# Antibody loop replacements against a Streptomyces HTH merR-type domain-containing protein

Target sequence: MDGDTLFTIGALTRRTGLTVKTIRFHSDTGIVPPTDRSPAGHRLYAIGALARLDLVRTLRDLGLDLAVILQVLDREVSVPEVAGAHADALEVQIRTLRLRRAVL

Starting antibody Fv, numbered sequentially along each chain: VH: QVQLQQWGAGLLKPSETLSLTCGVYGESVSSYDWSWVRQPPGKRLEWIGEIYHDGLTDYHPSLKSRVTISLDMSKNQFSLNLTSVTAADTAVYFCARSGPPPEARLDPWGQGTLVTVSS VL: DIQMTQSPSFVSASVGDRVTITCRASQGIDSFLAWYQQKPGKAPKLVIYAASNLHSGVPSRFSGSGSGTEFTLTISSLQPEDFATYYCQHGYDPSSFGQGTKLEIK

This is the structural model for those sequences.
């Protein structure tokens, strides 16, 4: 396996299971920027993009906002800090939903 | 300035293939991304899928096994095929130009084609 | 998948009224939301994109606001031509629409 191989968006979709729209969205918003562009202008990505996309997917599945995810990816905050803050936010949400049910 | 006009057969029997074409006027089909959307009678709009200017596609997971969207650069058109139709596929089908991700931005739209699948 | 819920399902209003329609997403979608107007037998028309940007040719009485999970479409002074069904749409994947809000004349 050549670790210096560059991937097209199509190749990324096959390896990650993500849609083209999702990869283009993360690329254009700077969350997973392309490594290079082909002579035809197509986005190209190094192997590290696979791990970065997987981390973004995981954080999105936990319900985190993209701004927070970008802070994690830029190492401005740690995963434990973000996980702790998110767990606290979920507790507030759970209490709110329980209150709504009690009023019914 | 961009105009979309759509055509195709509007009456199908179960198990047939739905085939619709959207003609693009005023711009090249290779310059933009394109969507198909449908609306069952009296119900909400449903996104079917999208084809990008480079020929890549995304489809709604519930339709992915039956749907194909294609570009025809020589005719400046894009198309929708939906195989193995049932009555649940009865809807008005629309083509539309997609805005760039991440925007939800469908403009302009085709005029719509009612496709009825007989019971 | 991200669920879009609109409220109310119906609005009965008079010409000149201020009307607000809400769209809620089950997950954060930042500002990647559009509003469409649809009249019976017609294709939808884009009103607002990116939550707050007024589409070209749409009257300034229409405005959009919100980010994250909660979004509103406001018509500041309702006109006869504004009676229609309004849909929100998110730009994430898979894209989906709200169930619609039908705006009727009182």
């Amino acid at each position: 396996m050549d670790g210096d191989t560059l991937f097209t968006i199509g190749a990324l979709t096959r390896r990650t299971g993500l849609t083209v729209k999702t990869i283009r969205f993360h690329s254009d918003t700077g969350i997973v920027p392309p490594t290079d562009r082909s002579p035809a202008g197509h986005r190209l990505y190094a192997i590290g993009a696979l791990a970065r996309l997987d981390l973004v997917r995981t954080l999105r599945d936990l319900g985190l906002d993209l701004a927070v995810i970008l802070q994690v990816l830029d190492r401005e905050v740690s995963v434990p800090e973000v996980a702790g803050a998110h767990a606290d936010a979920l507790e507030v949400q759970i209490r709110t939903l329980r209150l709504r049910r009690a009023v019914l | 300035q961009v105009q979309l006009q759509q055509w195709g057969a509007g009456l199908l029997k179960p198990s047939e293939t739905l085939s619709l074409t959207c003609g693009v006027y005023g711009e090249s089909v290779s310059s933009y991304d394109w969507s198909w959307v449908r609306q069952p009678p009296g119900k909400r709009l449903e996104w079917i899928g999208e084809i990008y200017h480079d020929g890549l596609t995304d489809y709604h997971p519930s339709l992915k096994s039956r749907v194909t969207i294609s570009l025809d650069m020589s005719k400046n058109q894009f198309s929708l095929n939906l195989t193995s139709v049932t009555a649940a596929d009865t809807a008005v089908y629309f083509c539309a130009r997609s805005g760039p991700p991440p925007e939800a931005r469908l403009d302009p739209w085709g005029q719509g084609t009612l496709v009825t699948v007989s019971s | 998948d991200i669920q879009m819920t609109q409220s109310p399902s119906f609005v009965s209003a008079s010409v000149g009224d201020r009307v607000t329609i809400t769209c809620r997403a089950s997950q954060g979608i930042d500002s990647f939301l559009a509003w469409y107007q649809q009249k019976p037998g017609k294709a939808p028309k884009l009103v607002i994109y990116a939550a707050s940007n007024l589409h070209s040719g749409v009257p300034s009485r229409f405005s959009g606001s919100g980010s994250g999970t909660e979004f509103t479409l406001t018509i500041s002074s309702l006109q006869p031509e504004d009676f229609a069904t309004y849909y929100c749409q998110h730009g994430y994947d898979p894209s989906s629409f709200g169930q619609g809000t039908k705006l009727e004349i009182k």

All structures and outcomes here were predicted by computation, and none was measured.

## 1. VH D58L

The predicted outcome of VH D58L, compared with the starting design, was a large loss. In CDR-H2, VH Asp58 had rested against target Thr19 and Val20 and hydrogen-bonded to the backbone of Val20 and Lys21. Leucine's side chain cannot form such bonds, and the variant could not be placed reliably on the target.

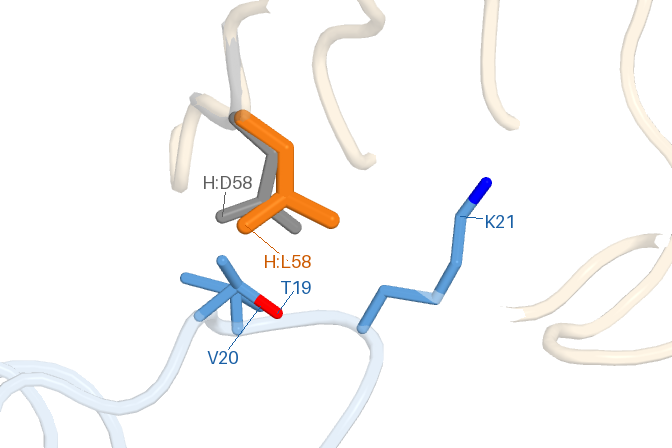
VH D58L, with the old side chain in gray, the new one in orange, and target Thr19, Val20 and Lys21 in blue. Throughout, dashed lines are the polar contacts of just the one model drawn; a bond that most other predictions lack is treated as absent in the text.

## 2. VL D30Y

Introducing VL D30Y raised the predicted affinity. In CDR-L1, VL Asp30 had touched target Leu66, whereas the tyrosine lay against Leu70. An aromatic ring probably suited this leucine-bearing surface better than a charge did. VL Gln27 also gained contact with target Asp65 and a hydrogen bond to the Leu66 backbone. This variant became the incumbent, the design to beat.

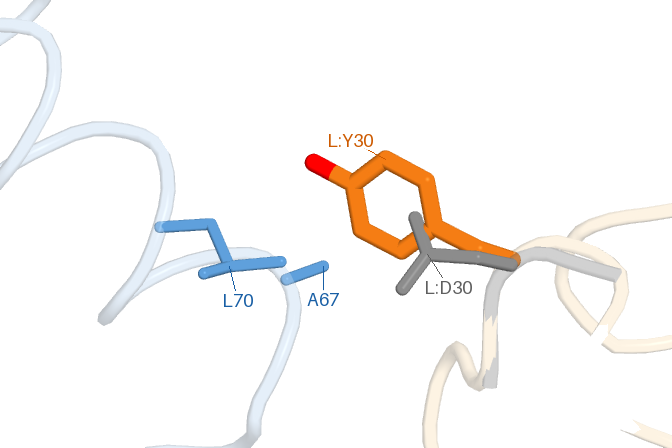
VL D30Y beside target Ala67 and Leu70.

## 3. VH D58Y

Set against the incumbent, VH D58Y was predicted to be far worse. No dependable binding arrangement emerged. The bulky ring presumably could not reproduce the aspartate's close approach to the backbone of target Val20 and Lys21.

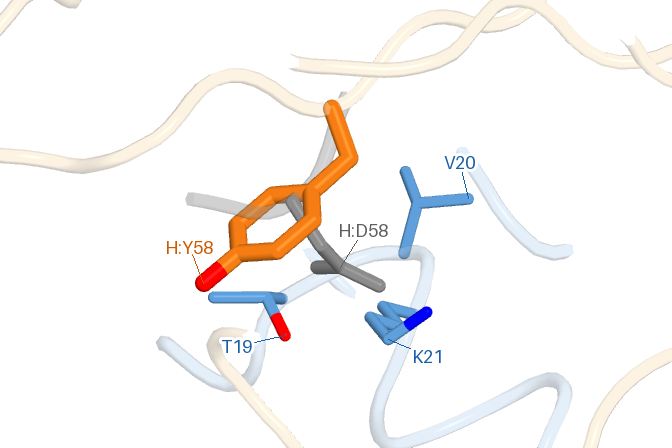
VH D58Y beside target Thr19, Val20 and Lys21.

## 4. VH D33E

For VH D33E, the prediction was reduced binding. VH Asp33 in CDR-H1 had formed a salt bridge with target Arg24, but glutamate made no lasting contact. The charge was unchanged, so the extra methylene probably carried the carboxylate out of position.

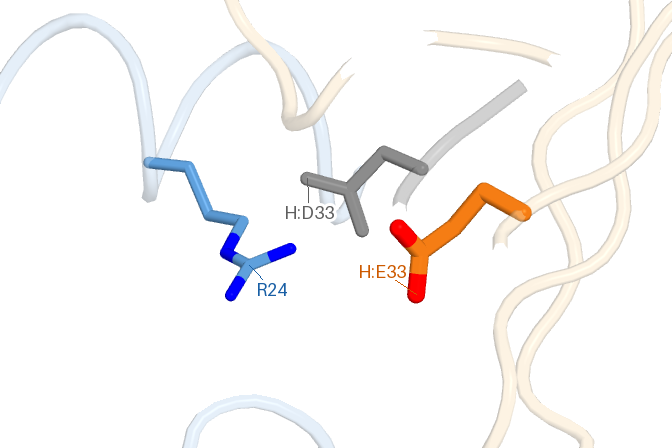
VH D33E beside target Arg24.

## 5. VH D58H

Once VH D58H was made, the modelled interaction was severely undermined, and the antibody's placement became uncertain. Histidine can form hydrogen bonds, but its larger, mostly neutral ring was apparently a poor substitute for a carboxylate facing the target backbone.

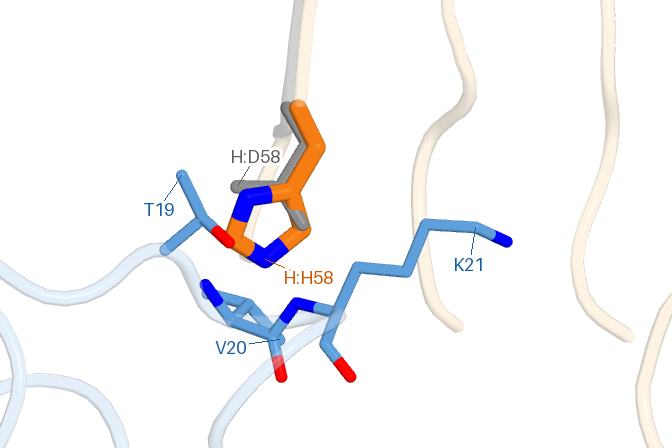
VH D58H beside target Thr19, Val20 and Lys21.

## 6. VL Y92H

VL Y92H brought a predicted loss relative to the incumbent. VL Tyr92 in CDR-L3 had contacted target Phe25 and Leu66 and hydrogen-bonded to His26. Histidine kept only the Phe25 contact, and VL Gln27 lost its hold on target Asp65 and Leu66. The smaller, more polar ring seemed unable to span this patch.

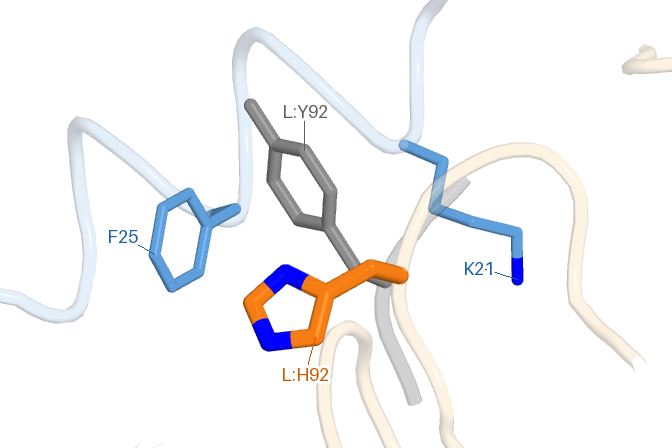
VL Y92H beside target Lys21 and Phe25.

## 7. VH Y52Q

Introducing VH Y52Q sharply lowered the predicted affinity. VH Tyr52 in CDR-H2 had lain against target Val20 and Arg24, and with glutamine no convincing complex was found. A flexible amide likely lacked the broad face needed to cover that side of the helix.

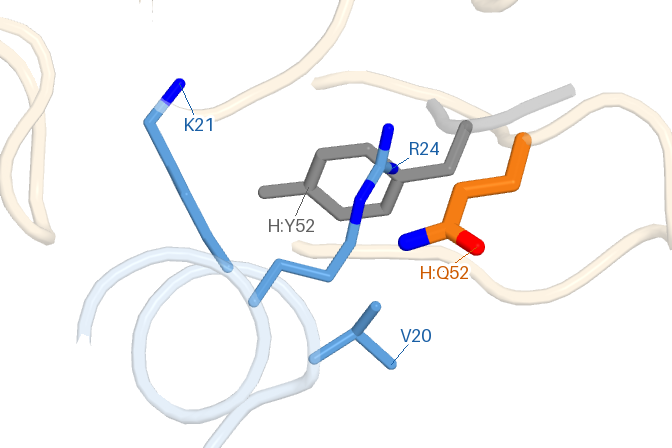
VH Y52Q beside target Val20, Lys21 and Arg24.

## 8. VL G91D

VL G91D was computed to bind worse than the incumbent. VL Gly91 in CDR-L3 had only grazed target Lys21 and Phe25, while the aspartate formed a salt bridge with Lys21. However, the antibody shifted, separating VH Pro101 from target Arg24 and VL Gln27 from target Asp65. The rearrangement may have cost more than the new charge pair supplied.

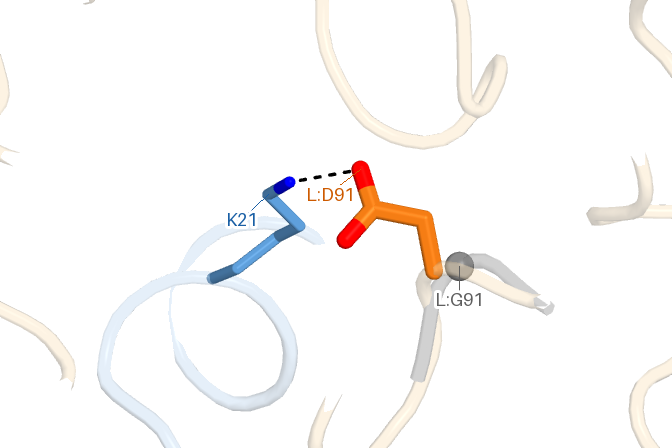
VL G91D beside target Lys21.

## 9. VH P101W

The prediction for VH P101W was weaker binding. VH Pro101 in CDR-H3 had contacted target Arg24. Tryptophan also reached Lys21 and Phe25 and hydrogen-bonded to the Lys21 backbone, but the antibody moved. VH Asp54 gained a salt bridge with target Arg24, while VH Leu56 left target Gly10 and VL Gln27 left target Asp65 and Leu66. Accommodating the large ring probably compromised the wider fit.

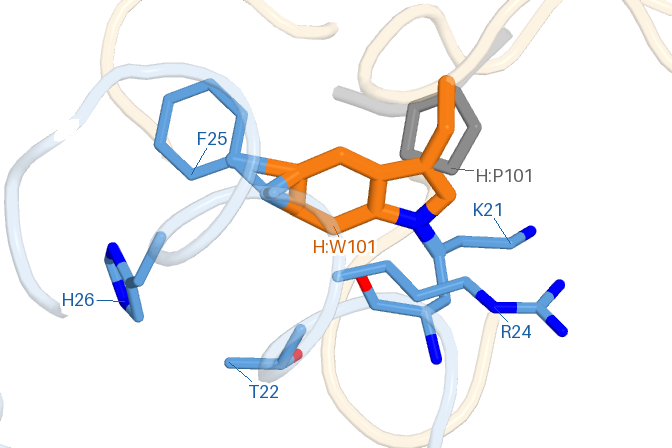
VH P101W beside target Lys21, Arg24 and Phe25.

## 10. VL Y30F

With VL Y30F in place, predicted binding stayed about level with the incumbent. The antibody shifted, and the ring exchanged target Leu70 for Phe25, Arg60, Asp65, Leu66 and Ile69. VL Gln27 traded its earlier contacts for a hydrogen bond to target Arg60. The hydroxyl thus appeared dispensable, but the extra neighbours brought no net benefit, and VL Tyr30 stayed.

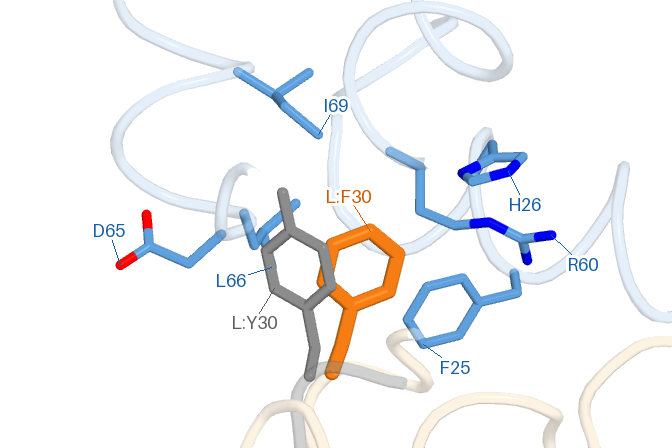
VL Y30F beside target Phe25, Arg60, Asp65, Leu66 and Ile69.

## 11. VH P102Y

The predicted outcome of VH P102Y was a gain over the incumbent. VH Pro102 in CDR-H3 had touched target Phe25 and Thr29. Tyrosine settled against Lys21, Thr22, Phe25 and Leu66 and hydrogen-bonded to Thr22, plausibly combining nonpolar burial with a polar anchor.

Target Lys21 lost its salt bridge with VH Glu50 but bonded to the backbone of VL Gly91, and VL Asp93 gained a salt bridge with target Arg60. The incumbent now carried VL D30Y + VH P102Y.

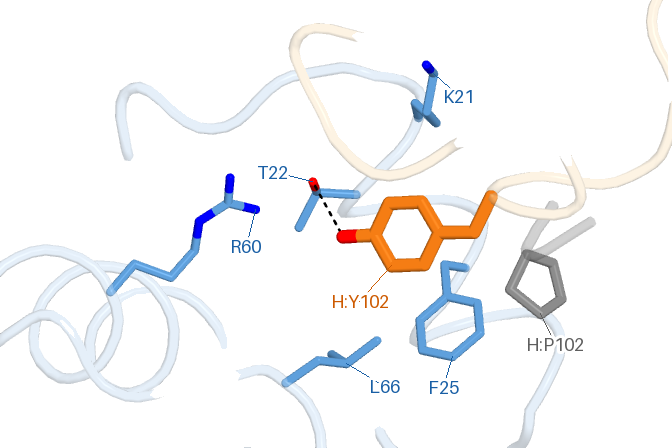
VH P102Y beside target Lys21, Thr22, Phe25 and Leu66.

## 12. VH D58N

Introducing VH D58N greatly lowered the predicted affinity and left no trustworthy placement. Asparagine nearly matches aspartate in shape but lacks its charge. Target Val20 and Lys21 begin a helix, where exposed backbone NH groups favor a negative partner. Losing that charge could explain all four replacements at this position.

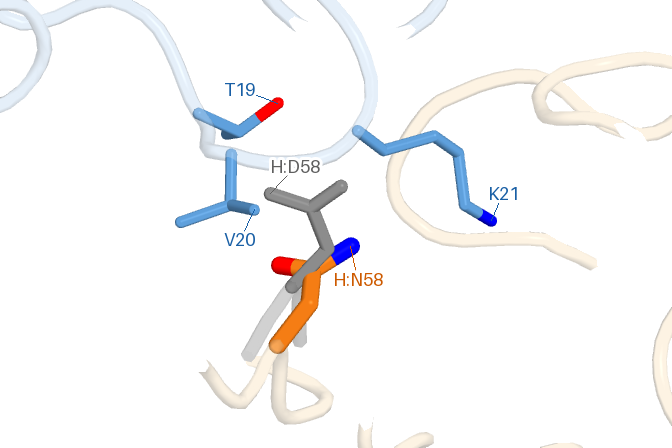
VH D58N beside target Thr19, Val20 and Lys21.

## 13. VL G91T

Compared with the incumbent, VL G91T was predicted to be far worse. The glycine backbone had hydrogen-bonded to target Lys21, which threonine scarcely reached. That lysine returned to VH Glu50 and left VH Tyr102, while VH Pro101 lost target Arg24 and Phe25. Together with VL G91D, this suggested little room for a side chain here.

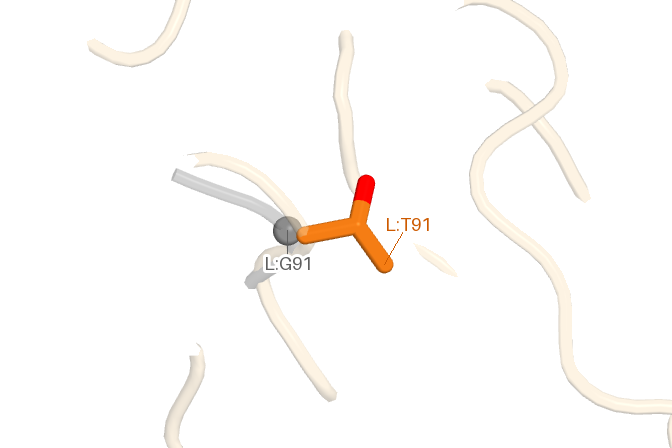
VL G91T, with no target residue near enough to be drawn.

## 14. VH Y52N

For VH Y52N, the prediction was much weaker binding. Tyrosine had covered target Val20, Lys21 and Arg24, whereas asparagine merely brushed Val20 and Arg24. VH Tyr102 also lost its hydrogen bond to target Thr22. As with glutamine, an amide apparently could not replace the aromatic surface.

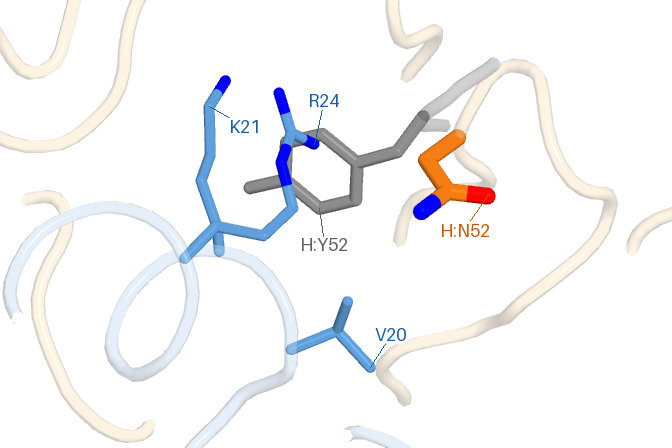
VH Y52N beside target Val20, Lys21 and Arg24.

## 15. VL N53K

Once VL N53K was made, the modelled binding was essentially preserved, although VL Gln27 slipped off target Asp65. Neither asparagine nor lysine at this CDR-L2 position engaged the target consistently, which probably explained the tolerance. The replacement was not carried forward.

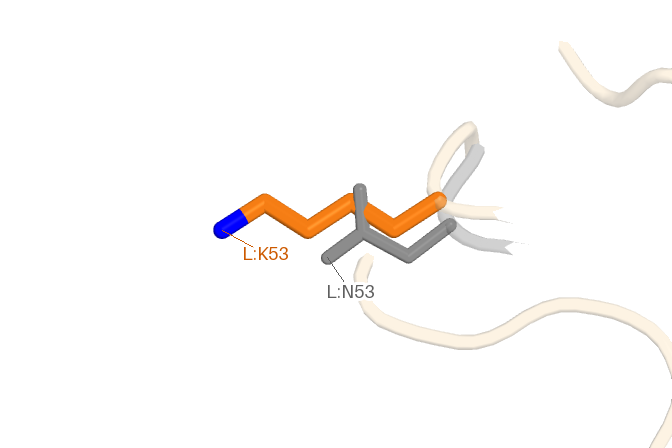
VL N53K, with no target residue near enough to be drawn.

## 16. VH Y102Q

VH Y102Q produced a large predicted loss against the incumbent. Glutamine only skimmed target Phe25, giving up the tyrosine's contacts with Lys21, Thr22 and Leu66. VL Phe32 also left target Leu66, and the bond from VL Gly91 to target Lys21 disappeared. Hydrogen-bonding ability without the ring seemed insufficient.

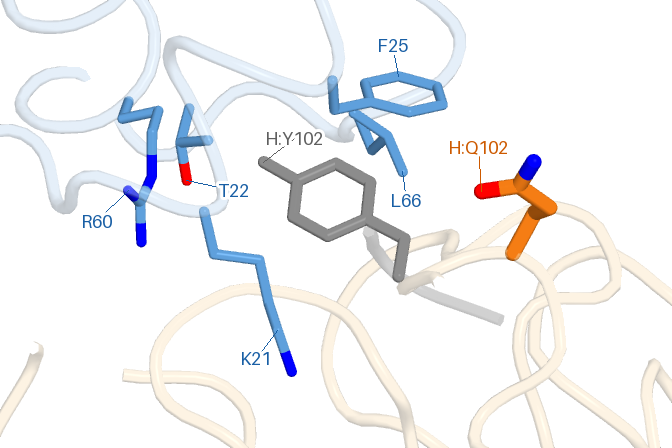
VH Y102Q beside target Lys21, Thr22, Phe25 and Leu66.

## The final design and what the target favored

The best design carried VL D30Y + VH P102Y. It was predicted to bind far better than the start, with moderate confidence in the modelled interface.

Final sequence: VH: QVQLQQWGAGLLKPSETLSLTCGVYGESVSSYDWSWVRQPPGKRLEWIGEIYHDGLTDYHPSLKSRVTISLDMSKNQFSLNLTSVTAADTAVYFCARSGPPYEARLDPWGQGTLVTVSS VL: DIQMTQSPSFVSASVGDRVTITCRASQGIYSFLAWYQQKPGKAPKLVIYAASNLHSGVPSRFSGSGSGTEFTLTISSLQPEDFATYYCQHGYDPSSFGQGTKLEIK

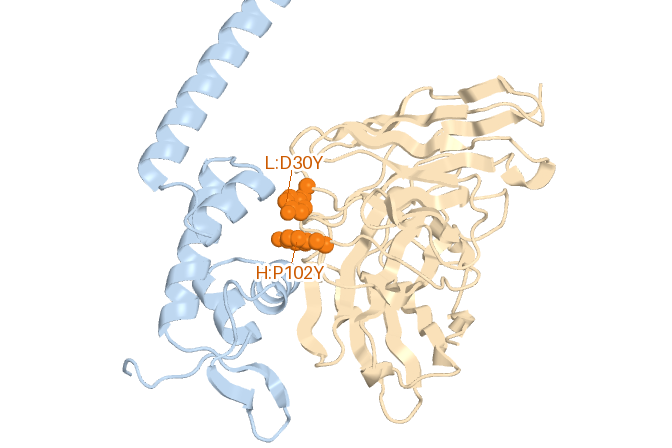
The final complex, with the target in pale blue, the binder in pale orange, and VL Tyr30 and VH Tyr102 as orange spheres.

The predictions favored short acidic side chains at two anchors: VH Asp58 at the backbone of target Val20 and Lys21, and VH Asp33 at target Arg24. Around these they favored aromatic rings, with VH Tyr52 along that helix, VH Tyr102 between target Thr22, Phe25 and Leu66, and VL Tyr92 on target Leu66. At VL position 30, tyrosine and phenylalanine served about equally.

They also favored keeping VL Gly91 and VH Pro101 compact, since larger residues fared worse even when they added bonds. The other changes to avoid were removing the charge at VH 58, lengthening the acid at VH 33, and exchanging interface tyrosines for smaller polar residues.